# Tuning a nanobody against a TonB C-terminal domain protein

The starting design is a nanobody modelled against a TonB C-terminal domain-containing protein from Myxococcota. Its CDR2 phenylalanines lie against an alanine-rich target helix, while CDR3 reaches a strand and a second helix.

Target sequence: MKLGVPMGGQLGEHRGMHVTVTVTVRGKRVPVEQVSDRRAAAAFEQAARDVGKRLGAVKCPEHRKPPTNVRVHFEPNGAADLAYDSCCEKLGQAVQKALG

Starting design: QVQLQESGGGLVQPGGSLRLSCAASGFTSSTLLMSWVRQAPGEGREWVSSIFISSGFTFYAKSVKGRFTIARDNVKNTLYLLMDSLKSDDTAVYYCAKTAFSGGRLVTSWGQGTQVTVSS

Co-folded model of the target and the binder:
């Protein structure tokens, strides 16, 4: 299958935050790309993009660094989880404020 | 704090229909998805259906696909579960669940539940 997608993601796009998406399928955590129902996968991806937009302007007030390695995981029961790497406690506080 | 209140449960014959409602104060931009989950006596909770708030995309458990419909009224901030062709196996307490950002985390909140009984 030819995707036509440039290597490394979007070219010339805004600095939208990349979010890694995983889903539990039959008790196993898998990347969203492996979800066979492509309409469901697209919905999970869209939800994760919404998370990324909310975090896209967040930076540590001291180091001026954003959160990195941002991950969202979805469970079949409707639960979801958010994780990320933080340079310091002040970035974590900024993320907390932005997400509400 | 968000409160979820389910209604519309009751006693119905096999083959019958019911509409469950979930009134939720604070359906906000922080809400990622809404779900229906059910629990039969002596069983664990079983996921039934979900809707992503931003896209409107819906998912169903295999056991209910084609018989149940999840829907949301954005004006009234009300989630619905339309249940058709009910079977005895659908007997359960049905819970509304909301997954939303709270305090920098994704948090799932649950309602009190509404009893659905499918019996001859």
């Amino acid at each position: 299958m030819k995707l036509g997608v440039p290597m490394g993601g979007q070219l010339g796009e805004h600095r939208g935050m990349h979010v890694t998406v995983t889903v539990t399928v039959r008790g196993k955590r898998v990347p969203v790309e492996q979800v066979s129902d492509r309409r469901a996968a697209a919905a999970f991806e869209q939800a994760a993009r919404d998370v990324g937009k909310r975090l896209g302007a967040v930076k540590c007030p001291e180091h001026r660094k954003p959160p990195t390695n941002v991950r969202v995981h979805f469970e079949p029961n409707g639960a979801a989880d958010l994780a990320y790497d933080s340079c310091c406690e002040k970035l974590g506080q900024a993320v907390q404020k932005a997400l509400g | 704090q968000v409160q979820l209140q389910e209604s519309g449960g009751g006693l119905v014959q096999p083959g019958g229909s019911l509409r469950l409602s979930c009134a939720a104060s604070g359906f906000t931009s922080s809400t990622l998805l809404m779900s229906w989950v059910r629990q039969a006596p002596g069983e664990g909770r079983e996921w039934v259906s979900s809707i992503f708030i931003s896209s409107g995309f819906t998912f169903y458990a295999k056991s209910v696909k084609g018989r149940f419909t999840i829907a949301r009224d954005n004006v009234k901030n009300t989630l619905y579960l339309l249940m058709d062709s009910l079977k005895s196996d659908d007997t359960a307490v049905y819970y509304c669940a909301k997954t939303a950002f709270s305090g920098g985390r994704l948090v799932t909140s649950w309602g009190q539940g509404t009893q659905v009984t499918v019996s001859s």

None of these binders was made or assayed; all structures and outcomes are computed. Numbering runs sequentially along each chain, and each round changes the template, the best binder so far.

## Round 1: L106W

In CDR3, L106 rests on target A80 and D81. Assume L106W is introduced. Is binding predicted to drop?

Prediction: Yes, it is expected to drop. No reliable pose emerges; tryptophan may be too bulky beside this strand.

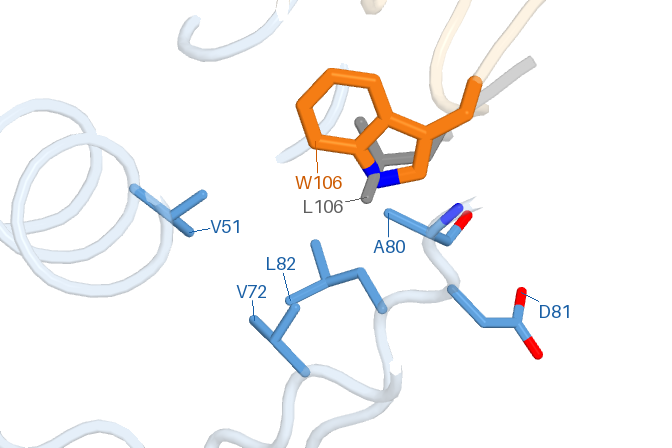
L106W near target A80 and D81, with the old side chain gray, the new orange and target residues blue. These views use one predicted model apiece and draw its polar contacts as dashes; the text goes by what most predictions agree on, which may be fewer bonds.

## Round 2: T108L

CDR3's T108 grazes target G78 and A79. Should T108L be considered a downgrade?

Prediction: No, a large computed upgrade, and it becomes the template. Leucine packs against target A79, although binder L33 leaves target G78. A larger nonpolar side chain probably covers the alanine better.

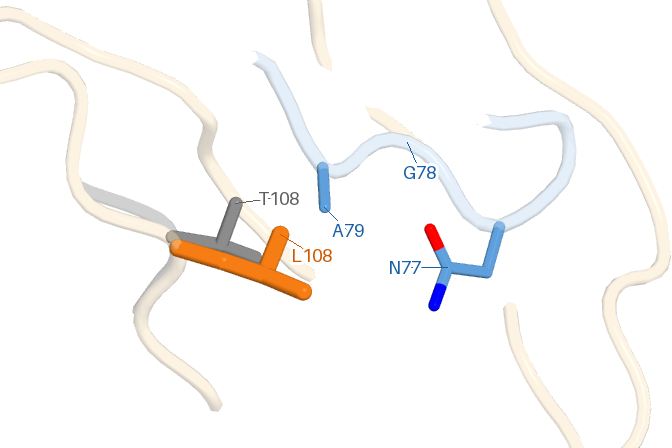
T108L beside target N77, G78 and A79.

## Round 3: F52W + F59W + T99Q + G104V

In CDR2, F52 covers target A43, F44, A47 and F74, and F59 meets target A40 and F44. In CDR3, T99 hydrogen-bonds to target G78's backbone, and G104 skims the target's C-terminal end. Would these changes compromise the hold?

Prediction: Yes, likely severely. No dependable pose is found. Four enlargements may overcrowd the interface.

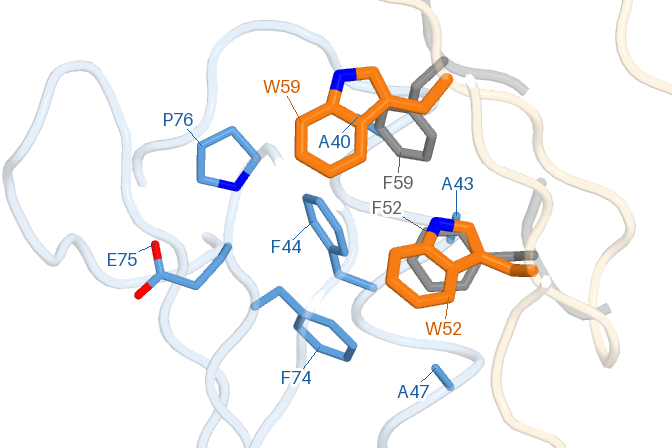
F52W and F59W near target A40, F44 and F74.

## Round 4: S29P + A100G

CDR1's S29 hydrogen-bonds to target R54 through backbone and side chain; CDR3's A100 has no lasting contact. With both changed, is binding predicted to drop?

Prediction: No, it is predicted to rise, and both join the template. P29 keeps the backbone bond, and binder L32 trades target A47 for V51. Altered loop flexibility may help, but neither change is isolated.

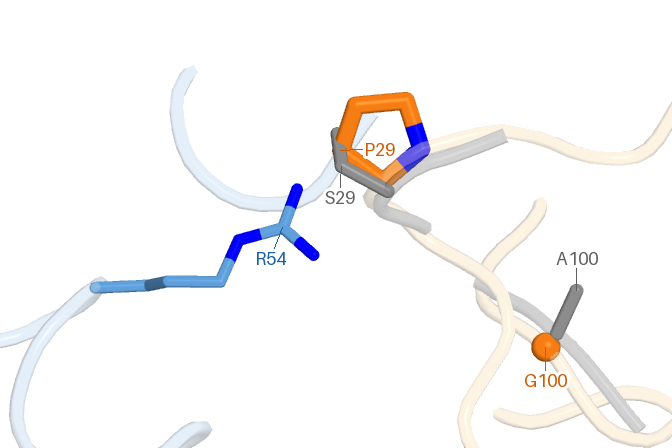
S29P and A100G, shown with target R54.

## Round 5: T99S + S102I + G103I + G104D

Binder T99 bonds to target G78. Further along CDR3, S102 brushes target G100, while G103 and G104 hydrogen-bond to it backbone to backbone. Is replacing all four a downgrade?

Prediction: Yes, a steep computed downgrade, with no trustworthy placement. The loop may need its glycines to approach closely.

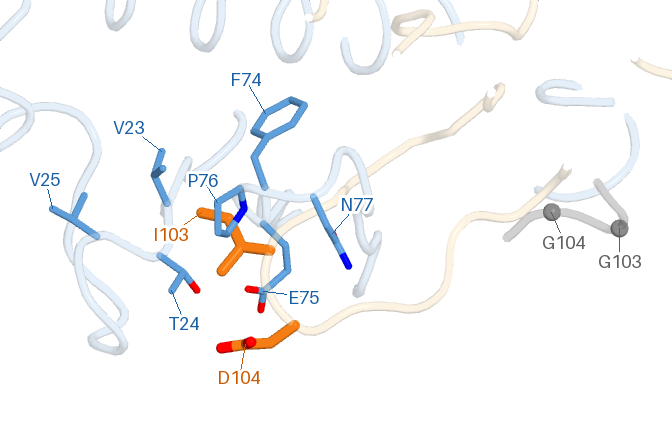
G104D and G103I laid onto the template's pose, with target F74, E75 and P76.

## Round 6: F52T + F57Y

Binder F52 covers the patch around target F44, and its CDR2 neighbor F57 lies on target R39, A40 and A43. Would this pair of changes loosen the hold?

Prediction: Yes, the modelled hold weakens. T52 meets target Q46 and A47, Y57 meets that same Q46, and binder F59 leaves target A40 and F44. Lost nonpolar packing probably outweighs a new hydrogen bond from binder S55 to target D50.

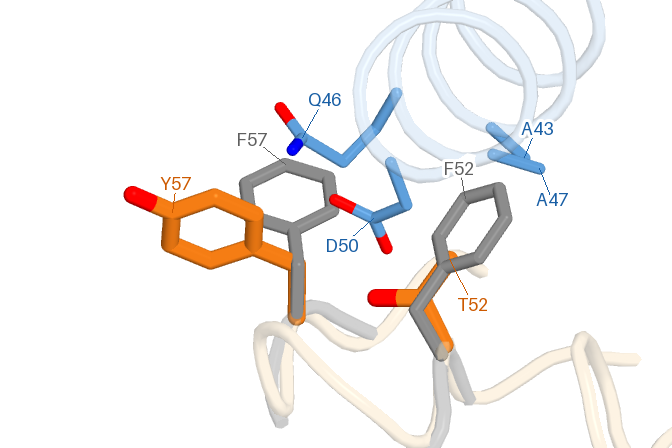
F52T and F57Y near target Q46 and A47, with the old binder laid onto the new pose.

## Round 7: F52T + L108T

Binder F52 and L108 cover the target's F44 patch and A79, respectively. Assume both become threonine. Is binding predicted to fall?

Prediction: Yes, it is expected to fall sharply. The pose shifts: T108 still meets target A79, but T52 only skims the helix. Binder S54 loses its bond to target D50, and binder K65 nears target R39, possibly adding repulsion.

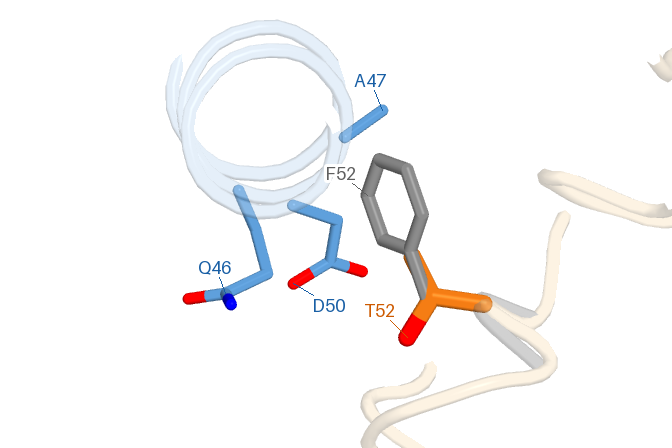
F52T near target Q46, A47 and D50, with the old binder laid onto the new pose.

## Round 8: G104E

Binder G104 shares a backbone hydrogen bond with target G100. Should G104E count as a downgrade?

Prediction: Yes, a large one by computation, without a reliable pose. This spot probably lacks room for glutamate or needs glycine's backbone freedom.

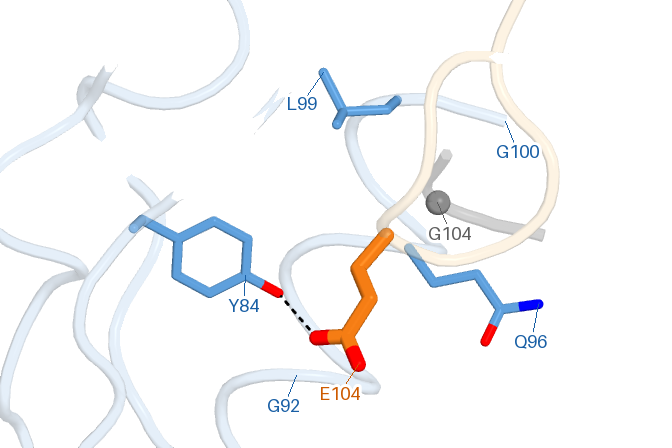
G104E near target Q96, L99 and G100.

## Round 9: F57E + L106F

Binder F57 contacts target R39, A40 and A43; binder L106 contacts target A80 and D81. Would these changes compromise the grip?

Prediction: Yes, the expected grip is far weaker, and placement is uncertain. Charge against the alanines or bulk against the strand could be responsible.

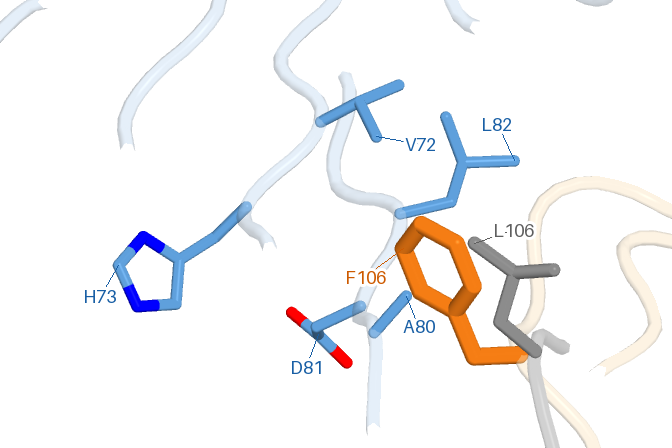
L106F laid onto the template's pose, near target A80, D81 and L82.

## Round 10: P29S + I53L + T99I + L108T

Binder P29, T99 and L108 touch target R54, G78 and A79, respectively; CDR2's I53 has no stable partner. With all four replaced, is binding predicted to drop?

Prediction: Yes, predicted binding drops greatly, and no convincing pose remains. Isoleucine cannot make T99's side-chain hydrogen bond, though the other changes may contribute.

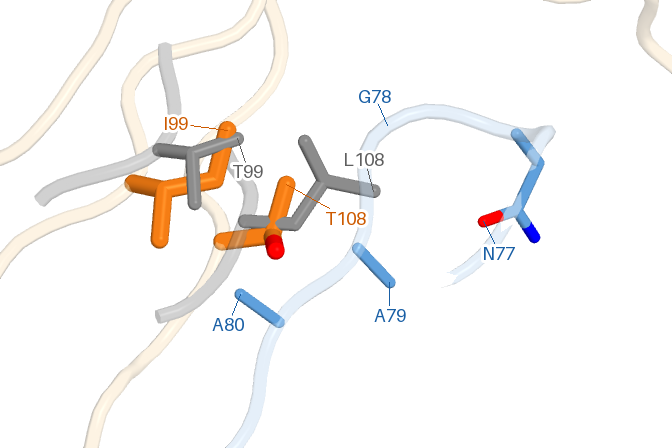
T99I and L108T beside target G78 and A79.

## Round 11: P29S + G100T + F101Y + S102R

Binder P29 bonds to target R54. In CDR3, G100 has no steady partner, F101 sits against target V51, L82 and L99, and S102 grazes target G100. Is this variant a downgrade?

Prediction: Yes, a major computed downgrade. S29 keeps the bond, Y101 trades target L82 for R54, and T100 and R102 add little contact. Binder G104 loses its backbone bond, suggesting a disturbed loop.

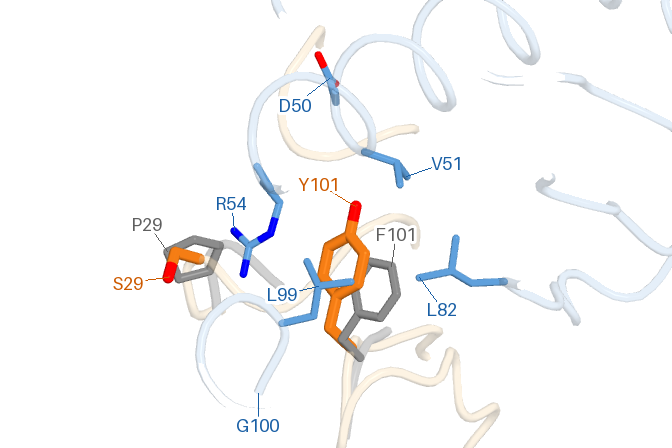
F101Y and P29S near target V51, R54 and L99.

## Round 12: F52T

Binder F52 spans target A43, F44, A47 and F74. Would F52T alone compromise the hold?

Prediction: Yes, the modelled hold suffers badly. Threonine merely brushes target A43, and binder G103 and G104 lose their backbone bonds. It seems too small to fill this patch in the template's pose.

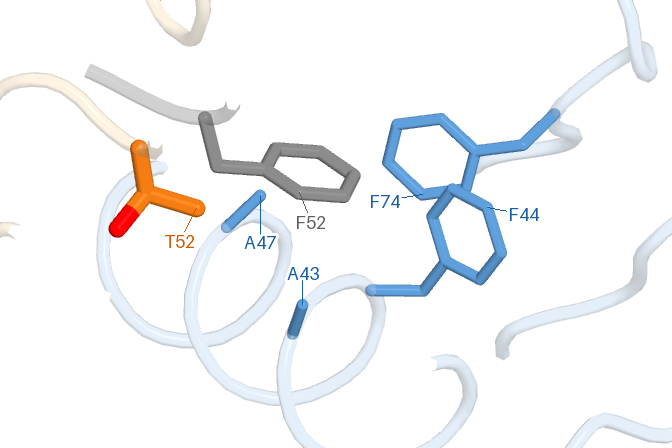
F52T against target A43, F44, A47 and F74.

## Round 13: L108T

Binder L108 rests on target A79. Assume it reverts to threonine. Is binding predicted to drop?

Prediction: Yes, a large drop is predicted. That contact fades, and binder L32, G103 and G104 also lose contacts. Leucine probably steadies CDR3 in this pose.

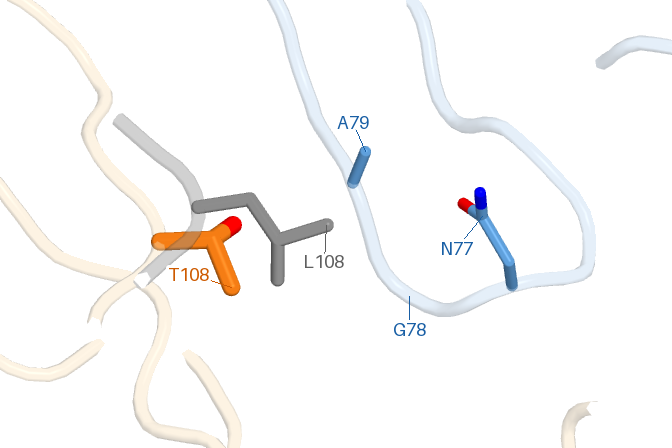
L108T beside target N77, G78 and A79.

## Round 14: F59M + G104S

Binder F59 covers target A40, A43 and F44, while binder G104 bonds to target G100. Is changing both a downgrade?

Prediction: Yes, a computed downgrade. M59 keeps only target F44, and S104 touches target Q96, but the backbone bonds to target G100 vanish. Either loss could explain it.

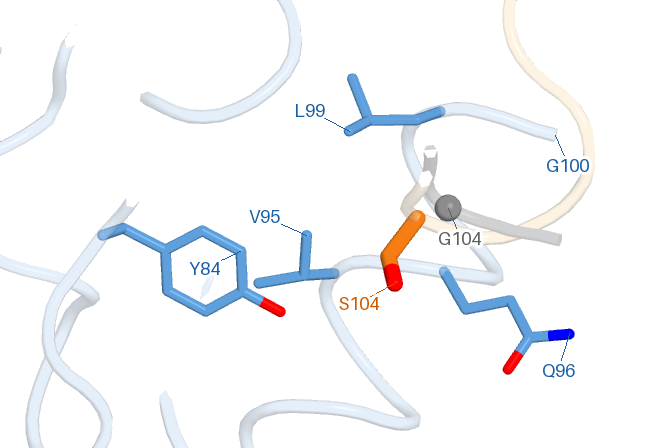
G104S near target Q96, L99 and G100.

## Round 15: F52L + S55I + F101I + G103H

Binder F52 and F101 cover nonpolar patches, CDR2's S55 grazes target A43, and binder G103 bonds to target G100. Would these changes weaken the hold?

Prediction: Yes, the expected hold is much weaker, with no credible pose. Losing two aromatic rings and a loop glycine offers several possible causes.

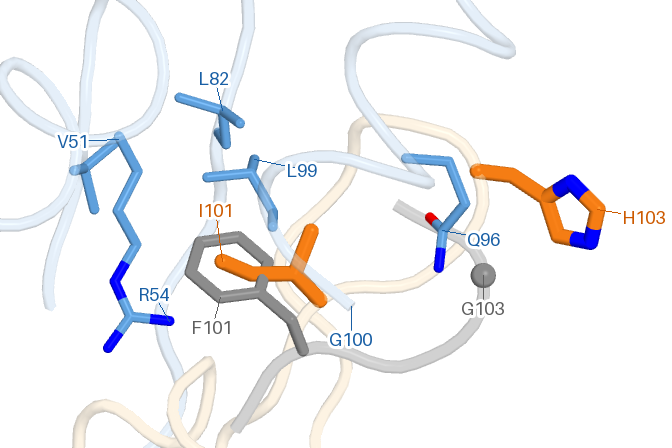
F101I and G103H near target V51, L99 and G100.

## Round 16: F52T + S54D + F57L + L108T

Binder F52 and F57 lie along the helix around target A43, binder S54 hydrogen-bonds to target D50, and binder L108 meets target A79. Assume all four change. Is binding predicted to drop?

Prediction: No, it is predicted to rise, making this the template. The pose shifts, and D54 forms a salt bridge with target R54 despite lying near the target's like-charged D50. T52 meets target Q46 and A47, L57 also meets target Q46, and T108 skims the strand. Compared with round 7, S54D + F57L together turn a loss into a gain, probably by supporting a new seating on the helix.

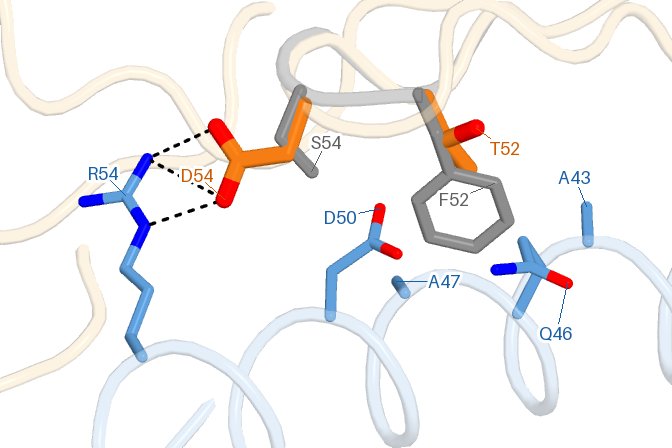
F52T and S54D near target Q46, D50 and R54, with the old binder laid onto the new pose.

## S29P + F52T + S54D + F57L + A100G

Round 16 gives the best design, predicted to bind far better than the start, with a confidently modelled interface.

Final design: QVQLQESGGGLVQPGGSLRLSCAASGFTPSTLLMSWVRQAPGEGREWVSSITIDSGLTFYAKSVKGRFTIARDNVKNTLYLLMDSLKSDDTAVYYCAKTGFSGGRLVTSWGQGTQVTVSS

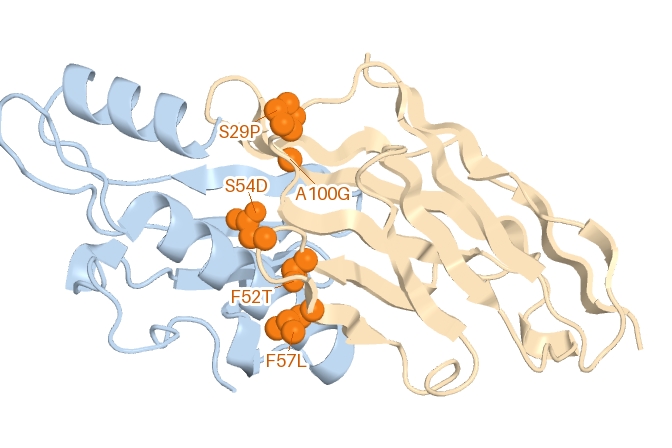
The final complex, target pale blue and binder pale orange, with side chains that differ from the start as orange spheres.

## What this target wants

Along the target's alanine-rich helix, the predictions favor matched sets of binder residues. One uses aromatic F52 and F57, supported by L108 on the strand. The better one combines smaller T52 and L57 with acidic D54 facing target R54, and tolerates T108. Both retain binder L32, W47 and F59 for packing, plus a CDR1 backbone bond to target R54.

In CDR3, the predictions favor aromatic F101 against target L99, medium-sized L106 against target A80 and D81, and glycine at 104. Binder T99, F101 and G103 are only replaced alongside other residues, so their individual importance is less certain. The predictions argue against large rings at 106, side chains at 104, and threonine at 52 or 108 without the accompanying CDR2 changes.